# Side-chain changes in a nanobody directed at a DUF6314 domain-containing protein

A loop arginine, its positive charge close to a group of aromatic rings, distinguished the site studied on this DUF6314 domain-containing protein. The binder was a nanobody of 112 residues. All structures and binding outcomes described here were computed rather than measured.

Target sequence: MLGPSQAGSTTAGKWAVERQLHDRSAGTRGTFTGVVLFTPTGDDGIILREEGTMRWPTFTGPASREYLLRAADRPDALDVFFADGRPFHRMSFTPQANLDQHWCDPDTYRVAYTCEGPDAFSYTWDVSGPRKDLLLSSVLTRHG

Starting nanobody: EVQLVESGGGLVQAGGSLRLSCVASGIDISNNDMAWYRQPPGNERDWVATIDWGYTYYADSVKGRFTVSRDNAKNTLYLQMNSLEPEDTATYYCWDNLYGIWGQGTLVTVSS

This is the structural model for those sequences.
């Protein structure tokens, strides 16, 4: 059983990420393939860095992002922050607490995390609003 | 096609101003968390400014001189840069958090 908090404590290598992007309003699909690296910062923080290639029918190009993670008030959870320090959401795999959302009026971003096994987890972002209807489904596997 | 394209960079004298634009296509950037970053020559990419809905945040080094804004009708993010200094010389990139995508960058050179 492995989650981001356990991954942070191990400082183990990379995770391969495969993401499906389904733009339900436009009826189009994209993919992202890449790696995620968890790096301890030495002040009880973790940098989560994701980088790889975004593919749509008419576009292929690089994509990357970085978040700061900090231990939450529970051992099964990490608090996720944007690079500018703002709170983003909570990452947890406990079924009662594995959901969270980020509100960007009028849009709503809902995340759900699932443990798939000791070396794999997944999450979805469901984004809905007047002009947005997106599902982003990500599967991460430990890079061997 | 899904992409972000920056423009408006160039050579400017210290004390001058520039406005950068980032036009999004294939995605709707309205109300997304978006940011400007810059990469000085030979250095790593540094965060500059963020816009989230109507809230804006700035790195200390640019606060009071730079303004980030967005025109949802034009699907465009802006960075107004005033009182430019040689230390602002960098390639400037826009970034969208939802997709994790970056523009190709626009070079700003500030001469003394």
């Amino acid at each position: 059983m492995l989650g981001p908090s356990q991954a942070g404590s191990t400082t183990a290598g990379k995770w391969a990420v495969e993401r499906q992007l389904h733009d339900r309003s436009a009826g189009t699909r994209g993919t992202f393939t890449g790696v995620v690296l968890f790096t301890p910062t030495g002040d009880d923080g973790i940098i989560l860095r994701e980088e790889g290639t975004m593919r749509w029918p008419t576009f292929t190009g690089p994509a990357s992002r970085e978040y700061l993670l900090r231990a939450a008030d529970r051992p099964d959870a990490l608090d996720v922050f944007f690079a500018d320090g703002r709170p983003f959401h909570r990452m947890s795999f406990t079924p009662q607490a594995n959901l969270d959302q980020h509100w960007c009026d009028p849009d709503t971003y809902r995340v759900a995390y699932t443990c798939e096994g000791p070396d794999a987890f997944s999450y979805t972002w469901d984004v809905s609003g007047p002009r947005k209807d997106l599902l982003l489904s990500s599967v991460l596997t430990r890079h061997g | 096609e899904v992409q972000l394209v920056e423009s408006g960079g160039g050579l400017v004298q210290a004390g001058g101003s520039l406005r950068l634009s980032c036009v999004a296509s294939g995605i709707d950037i309205s109300n997304n968390d978006m940011a400007w970053y810059r990469q000085p020559p030979g250095n790593e990419r540094d965060w500059v400014a963020t816009i989230d809905w109507g809230y804006t945040y700035y790195a200390d080094s640019v606060k009071g001189r730079f303004t980030v804004s967005r025109d949802n009708a034009k699907n465009t993010l802006y960075l107004q840069m005033n009182s430019l200094e040689p230390e602002d010389t960098a390639t400037y990139y826009c970034w969208d958090n939802l997709y994790g995508i970056w523009g190709q960058g626009t070079l700003v050179t500030v001469s003394s």

Residues are numbered sequentially along each chain, not by an antibody scheme. In the starting model that arginine, Arg86, formed salt bridges with binder Asp33 in CDR1 and Asp52 in CDR2. CDR3 made backbone hydrogen bonds with the target strand carrying Ser64 and Arg65, while CDR1 also reached target Arg131 and Lys132. Each design was made from and compared with the baseline, the best design up to that point.

## 1. N97E/I101V

The CDR3 pair N97E/I101V was expected to reduce affinity and was not kept. Binder Asn97 had hydrogen-bonded to target Tyr67 and lain against Phe82, while binder Ile101 touched target Met54. The variant could not be placed reliably, so its contacts were unknown. A charge beside aromatic rings may have been costly, as may the shorter reach of valine, but the two changes were not separated.

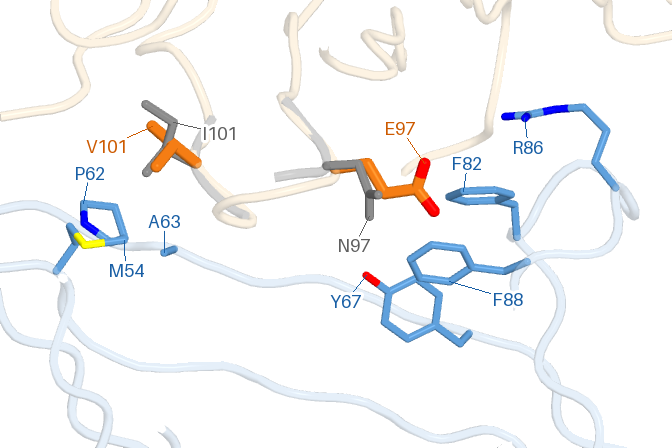
N97E/I101V laid onto the baseline pose, with old side chains in gray, new ones in orange and target residues, including Met54, Tyr67 and Phe82, in blue. The close-ups each come from a single predicted structure, whose polar contacts are dashed; some don't hold up in repeat predictions, and the text doesn't count them.

## 2. D33E

D33E, in CDR1, was also expected to reduce affinity, and the baseline stood. Binder Asp33 had paired with target Arg86 while resting against Phe82. No dependable arrangement emerged for glutamate. Because it keeps the charge and adds one methylene group, the result suggested that the placement of the carboxylate mattered.

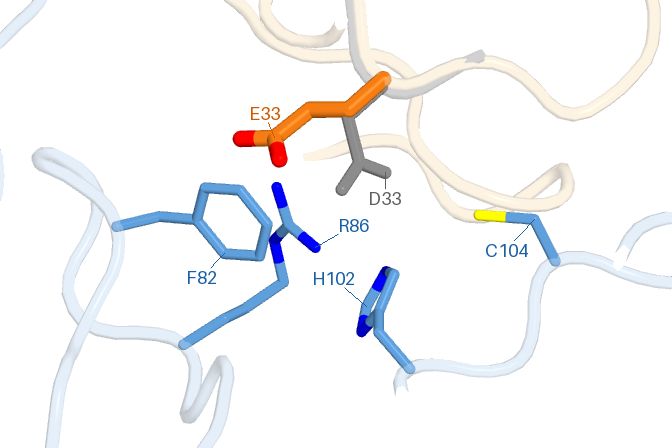
D33E superimposed on the baseline pose, beside target Phe82, Arg86 and His102.

## 3. Y99F/G100E

Lower affinity was predicted for Y99F/G100E in CDR3, which was set aside. Binder Tyr99 had sat among target Leu21, Trp56 and Leu134, and binder Gly100 had shared a main-chain hydrogen bond with target Ser64. The new complex was too uncertain to interpret. Glutamate may have crowded the close approach between the backbones, although this design alone could not clear the loss of the tyrosine hydroxyl.

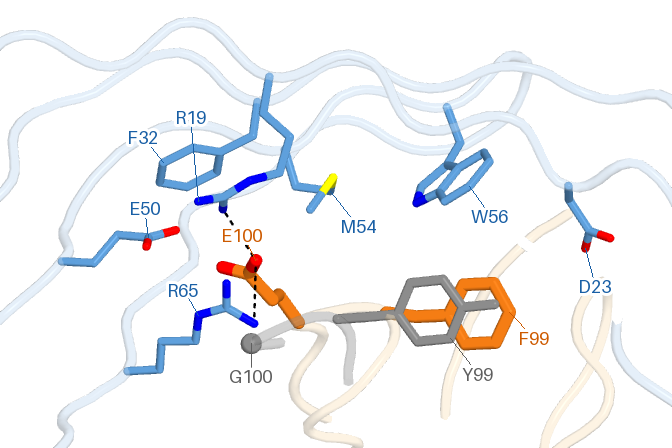
Y99F/G100E with target Met54, Trp56 and Arg65.

## 4. L98Y

The single CDR3 change L98Y was expected to reduce affinity, so leucine stayed. Binder Leu98 had nestled among target Tyr109, Lys132 and Leu134, with its backbone bonded to Arg65. The tyrosine variant had no trustworthy pose. A longer, rigid side chain with a polar tip plausibly fitted this largely nonpolar space less well.

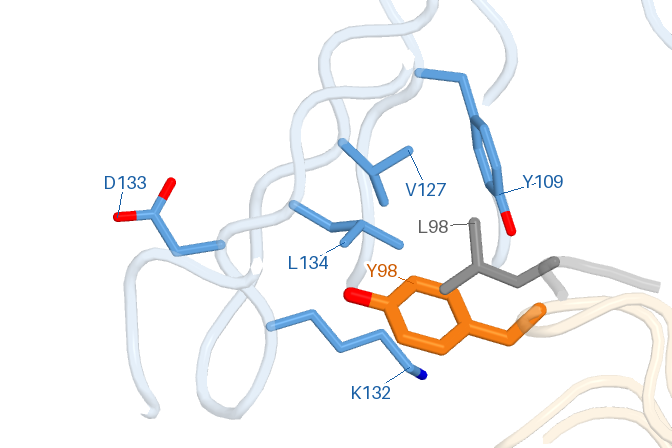
L98Y near target Tyr109, Val127, Lys132 and Leu134.

## 5. N97Y/I101V

With N97Y/I101V, expected affinity again fell, and the starting design remained the baseline. The modelling could not establish what replaced the contacts of binder Asn97 with target Tyr67 and Phe82, or of binder Ile101 with target Met54. Tyrosine may have been too bulky to stand in for a small amide. Since design 1 also contained I101V, however, valine could have contributed to both losses.

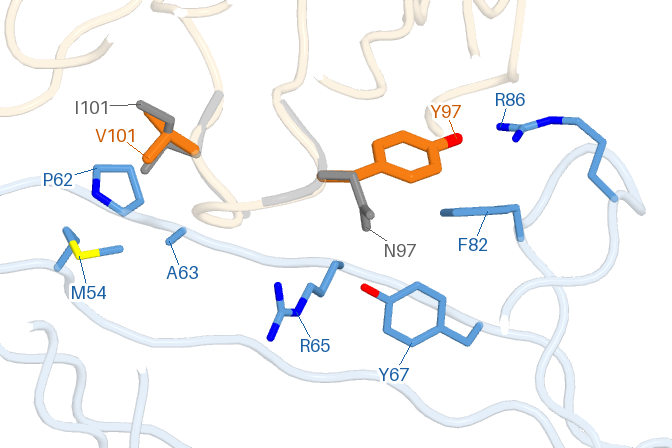
N97Y/I101V laid onto the baseline pose, with target Met54, Arg65, Tyr67 and Phe82.

## 6. Y57L/Y99F

Y57L/Y99F was expected to enhance affinity and became the baseline. In CDR2, Leu57 kept the tyrosine's contact with target Arg86 and added Asp84, and binder Tyr55 now also touched Arg86. In CDR3, Phe99 retained target Leu21, Trp56 and Leu134 and gained Met54.

A ring without a hydroxyl would suit those hydrophobic neighbours, but neither change could be credited alone. The acceptance of Phe99 here did make G100E the likelier liability in design 3.

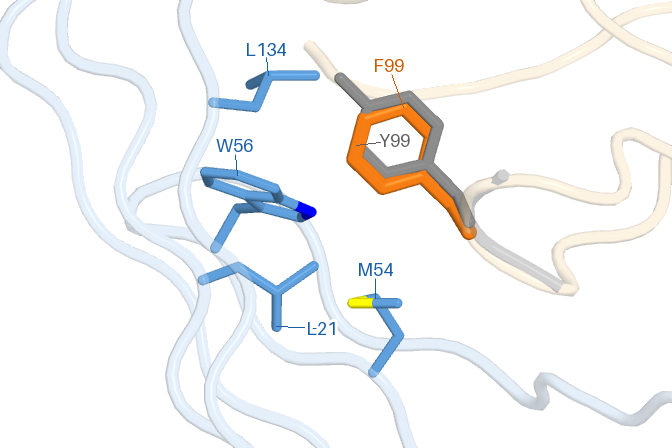
Y99F among target Leu21, Met54, Trp56 and Leu134.

## 7. N31G/W53G

Removing two side chains through N31G/W53G was predicted to enhance affinity, and both glycines were carried forward. Asn31 in CDR1 had leaned on target Pro106, whereas Gly31 made a backbone hydrogen bond to target Tyr109. Trp53 in CDR2 had lain against target Asp105, but Gly53 only grazed Cys104 and Asp105. Less bulk and more backbone freedom may have let the binder's loops settle more favorably, though the share due to each change was unknown.

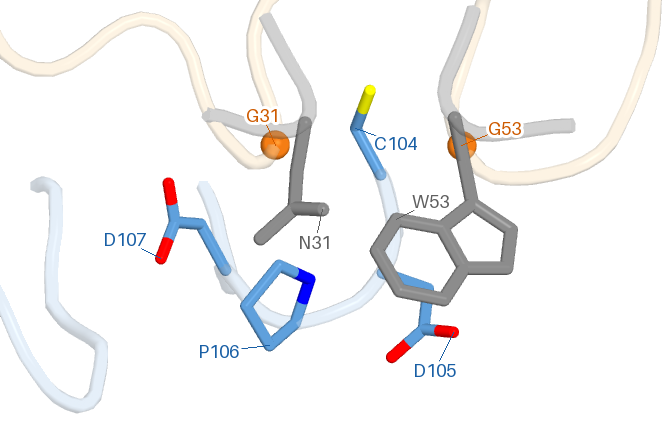
N31G/W53G beside the target segment from Cys104 to Asp107.

## 8. G31M/N97L

G31M/N97L was expected to reduce affinity greatly and was discarded. The changes affected two hydrogen-bonding residues of the binder, Gly31 with target Tyr109 and Asn97 with target Tyr67, and left no credible model of the complex. Leucine cannot supply a side-chain hydrogen bond, and methionine may have obstructed the approach of CDR1. Either could have accounted for the loss.

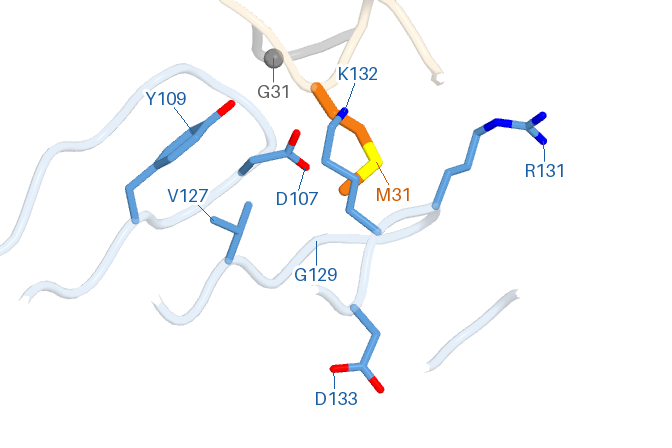
G31M superimposed on the baseline pose, near target Asp107, Tyr109 and Lys132.

## 9. G31L/T50I

A large reduction in affinity was likewise expected from G31L/T50I, leaving the baseline unchanged. Binder Leu31 touched target Pro106 but lacked the backbone bond to Tyr109. In CDR2, Ile50 still met target Asp84 but lost threonine's hydrogen bond to it, and binder Leu57 no longer reached target Arg86. Both changes thus exchanged a hydrogen bond for simple packing, probably a poor trade on this polar part of the target.

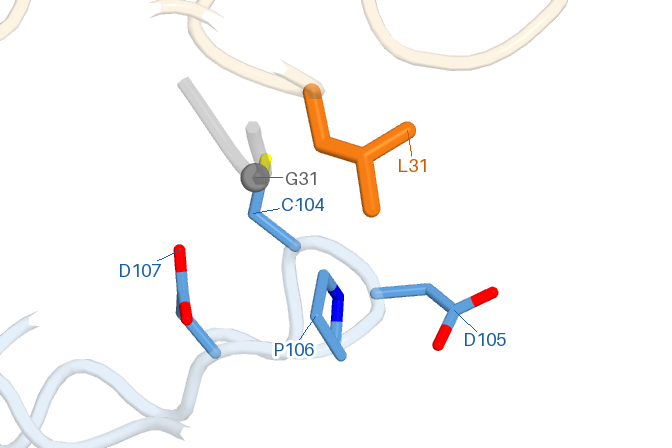
G31L with target Cys104, Asp105, Pro106 and Asp107.

## 10. D52Y

The CDR2 change D52Y was expected to enhance affinity and joined the baseline. Binder Asp52 had formed a salt bridge with target Arg86 and touched Cys104, whereas Tyr52 kept only the packing against Arg86. Elsewhere, binder Asp33 gained packing and a hydrogen bond with target His102, and binder Thr50 added packing against target Asp84.

Aromatic rings can lie favorably against arginine. With Asp33 still supplying a counter-charge, the second acid was apparently dispensable.

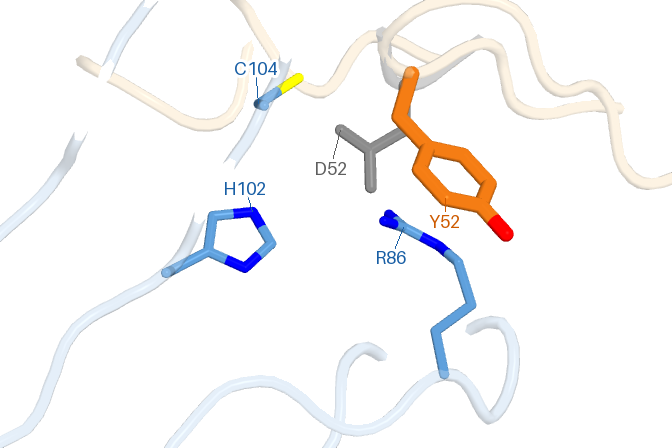
D52Y beside target Arg86, His102 and Cys104.

## 11. D33E/L98F

Predicted affinity dropped sharply with D33E/L98F, and neither change was kept. Binder Asp33 had by now engaged target Phe82, Arg86 and His102, while binder Leu98 lay against target Tyr109, Lys132 and Leu134. The variant's position on the target was unresolved. D33E had already been unfavorable alone, and the larger ring at position 98 may have added to the penalty.

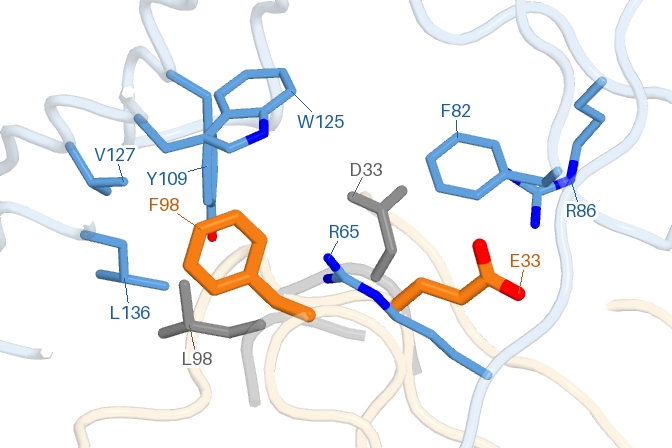
D33E/L98F with target Phe82, Arg86, Tyr109 and Trp125.

## 12. N97W

N97W was expected to reduce affinity substantially and was rejected. Binder Trp97 still hydrogen-bonded to target Tyr67 and spread across Tyr67, Phe82, Phe88 and Tyr109, but the backbone bond to target Arg65 disappeared. CDR1 also lost the salt bridge from Asp28 to target Lys132, the hydrogen bond from Asn32 to target Tyr109 and the contact of Asp33 with target Phe82. The indole seemed to gain its packing by displacing neighbouring interactions.

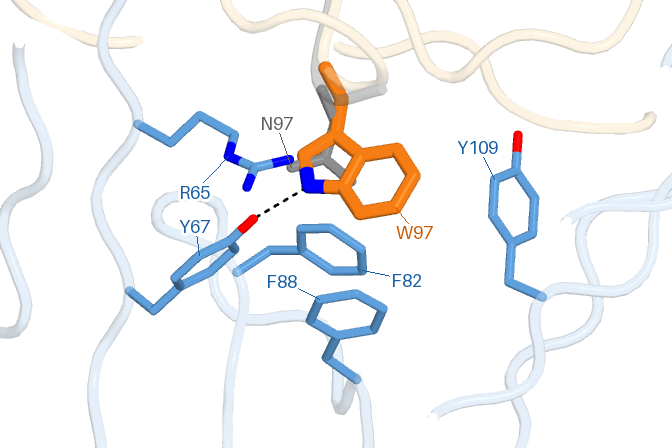
N97W among target Tyr67, Phe82, Phe88 and Tyr109.

## 13. L98F

On its own, L98F was expected to reduce affinity greatly, so Leu98 was retained. The ring kept target Tyr109 but exchanged Lys132 and Leu134 for Trp125, Val127 and Leu136, and its backbone bonded to Arg65. Despite some gains elsewhere, binder Asp28, Gly31 and Asp33 lost polar links to target Lys132, Tyr109 and His102, respectively. As in design 12, extra bulk in CDR3 appeared to unsettle CDR1.

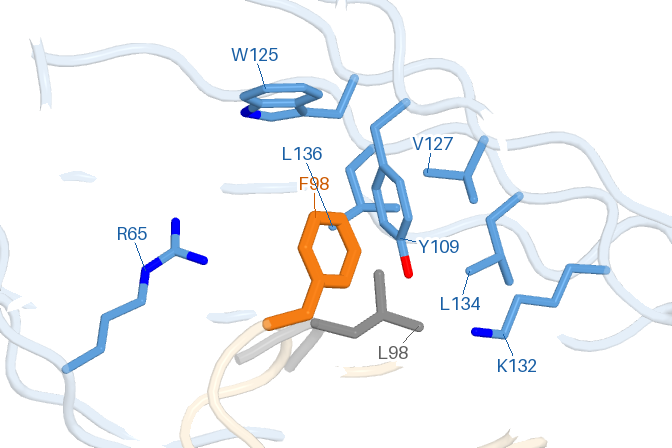
L98F with target Tyr109, Trp125, Val127, Leu134 and Leu136.

## 14. N32D/L98F

N32D/L98F also brought a large predicted reduction in affinity and was dropped. Binder Asn32 had hydrogen-bonded to target Tyr109 and Lys132. Asp32 kept the first bond and formed a salt bridge with the lysine, but came near the like charge of target Asp107. Phe98 repeated the packing and the CDR1 losses of design 13. Because L98F alone was so unfavorable, the effect of N32D remained unclear.

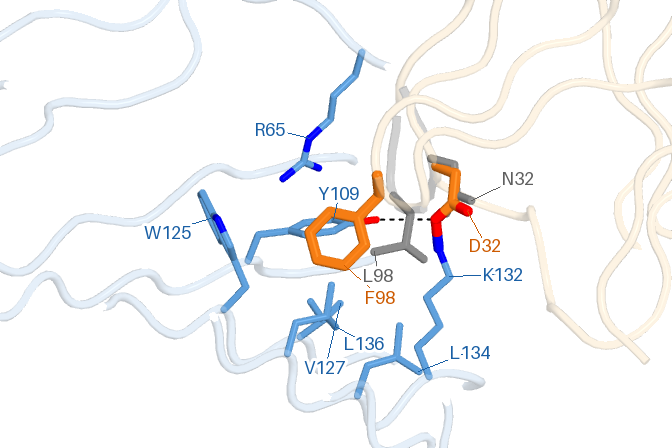
N32D/L98F near target Tyr109, Trp125 and Lys132.

## 15. G100P

G100P was expected to reduce affinity markedly, and glycine was kept. Binder Gly100 had paired its backbone with that of target Ser64, and the proline variant could not be positioned with any certainty. Proline lacks an amide hydrogen and restricts the main chain, so it probably disrupted this pairing. A need for glycine's small size would also fit design 3.

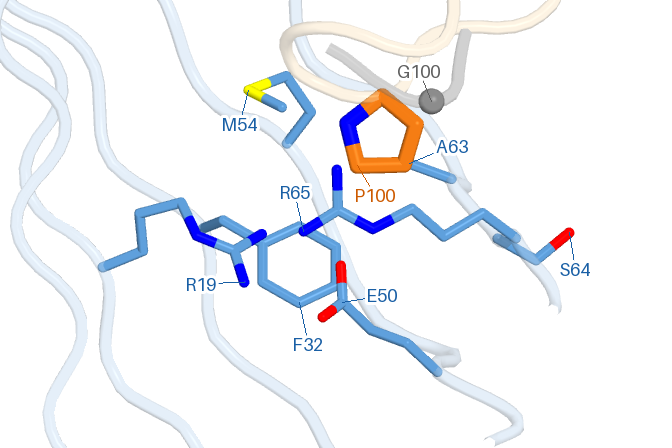
G100P beside target Ala63, Ser64 and Arg65.

## 16. N97W/L98F

Much lower affinity was expected for N97W/L98F, which was not adopted. Binder Asn97 had engaged target Arg65, Tyr67 and Phe82, and binder Leu98 had met target Tyr109, Lys132 and Leu134. No reliable contacts could be assigned to their replacements. Each enlargement had been unfavorable alone, and there was no sign that one compensated for the other.

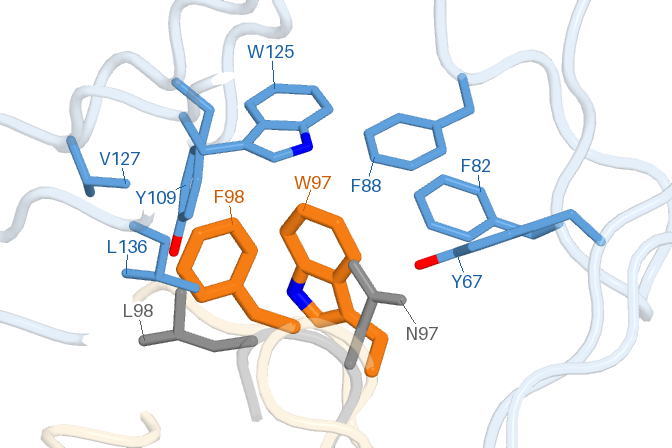
N97W/L98F with target Tyr67, Phe82, Tyr109 and Trp125.

## The resulting nanobody and the target's preferences

Design 10 was the best overall. It carried N31G/D52Y/W53G/Y57L/Y99F, which together were expected to enhance affinity greatly over the start, and its interface was modelled with confidence.

Final nanobody: EVQLVESGGGLVQAGGSLRLSCVASGIDISGNDMAWYRQPPGNERDWVATIYGGYTLYADSVKGRFTVSRDNAKNTLYLQMNSLEPEDTATYYCWDNLFGIWGQGTLVTVSS

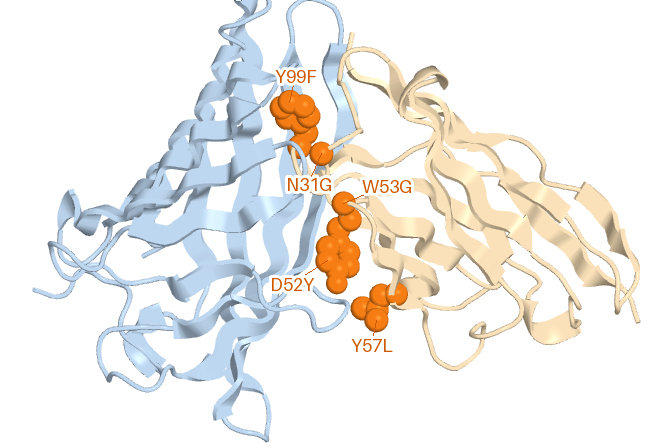
The whole final complex, with the target in pale blue, the binder in pale orange and side chains that differ from the start as orange spheres.

In CDR3, the predictions favored a small amide at Asn97 to bond with target Tyr67, a moderate aliphatic side chain at Leu98, and Gly100 against the backbone of target Ser64, a residue also held by binder Trp95 and Trp102. Phe99 suited the target's hydrophobic patch of Leu21, Met54, Trp56 and Leu134.

Around target Arg86 and Asp84, they favored a short acid at binder position 33, packing from Tyr52 and Leu57, and a hydrogen-bonding Thr50. Binder Asp28 and Asn32 supplied polar partners for target Lys132, with glycines preferred at positions 31 and 53. The evidence at positions 31, 50, 53, 57 and 99 came only from paired changes.

The predictions disfavored a longer acid at 33, proline at 100, aromatic rings at 97 or 98 and, less certainly, large hydrophobic residues at 31. Added packing was not expected to help where it cost the hydrogen bonds that seated CDR1 and CDR3 on the target.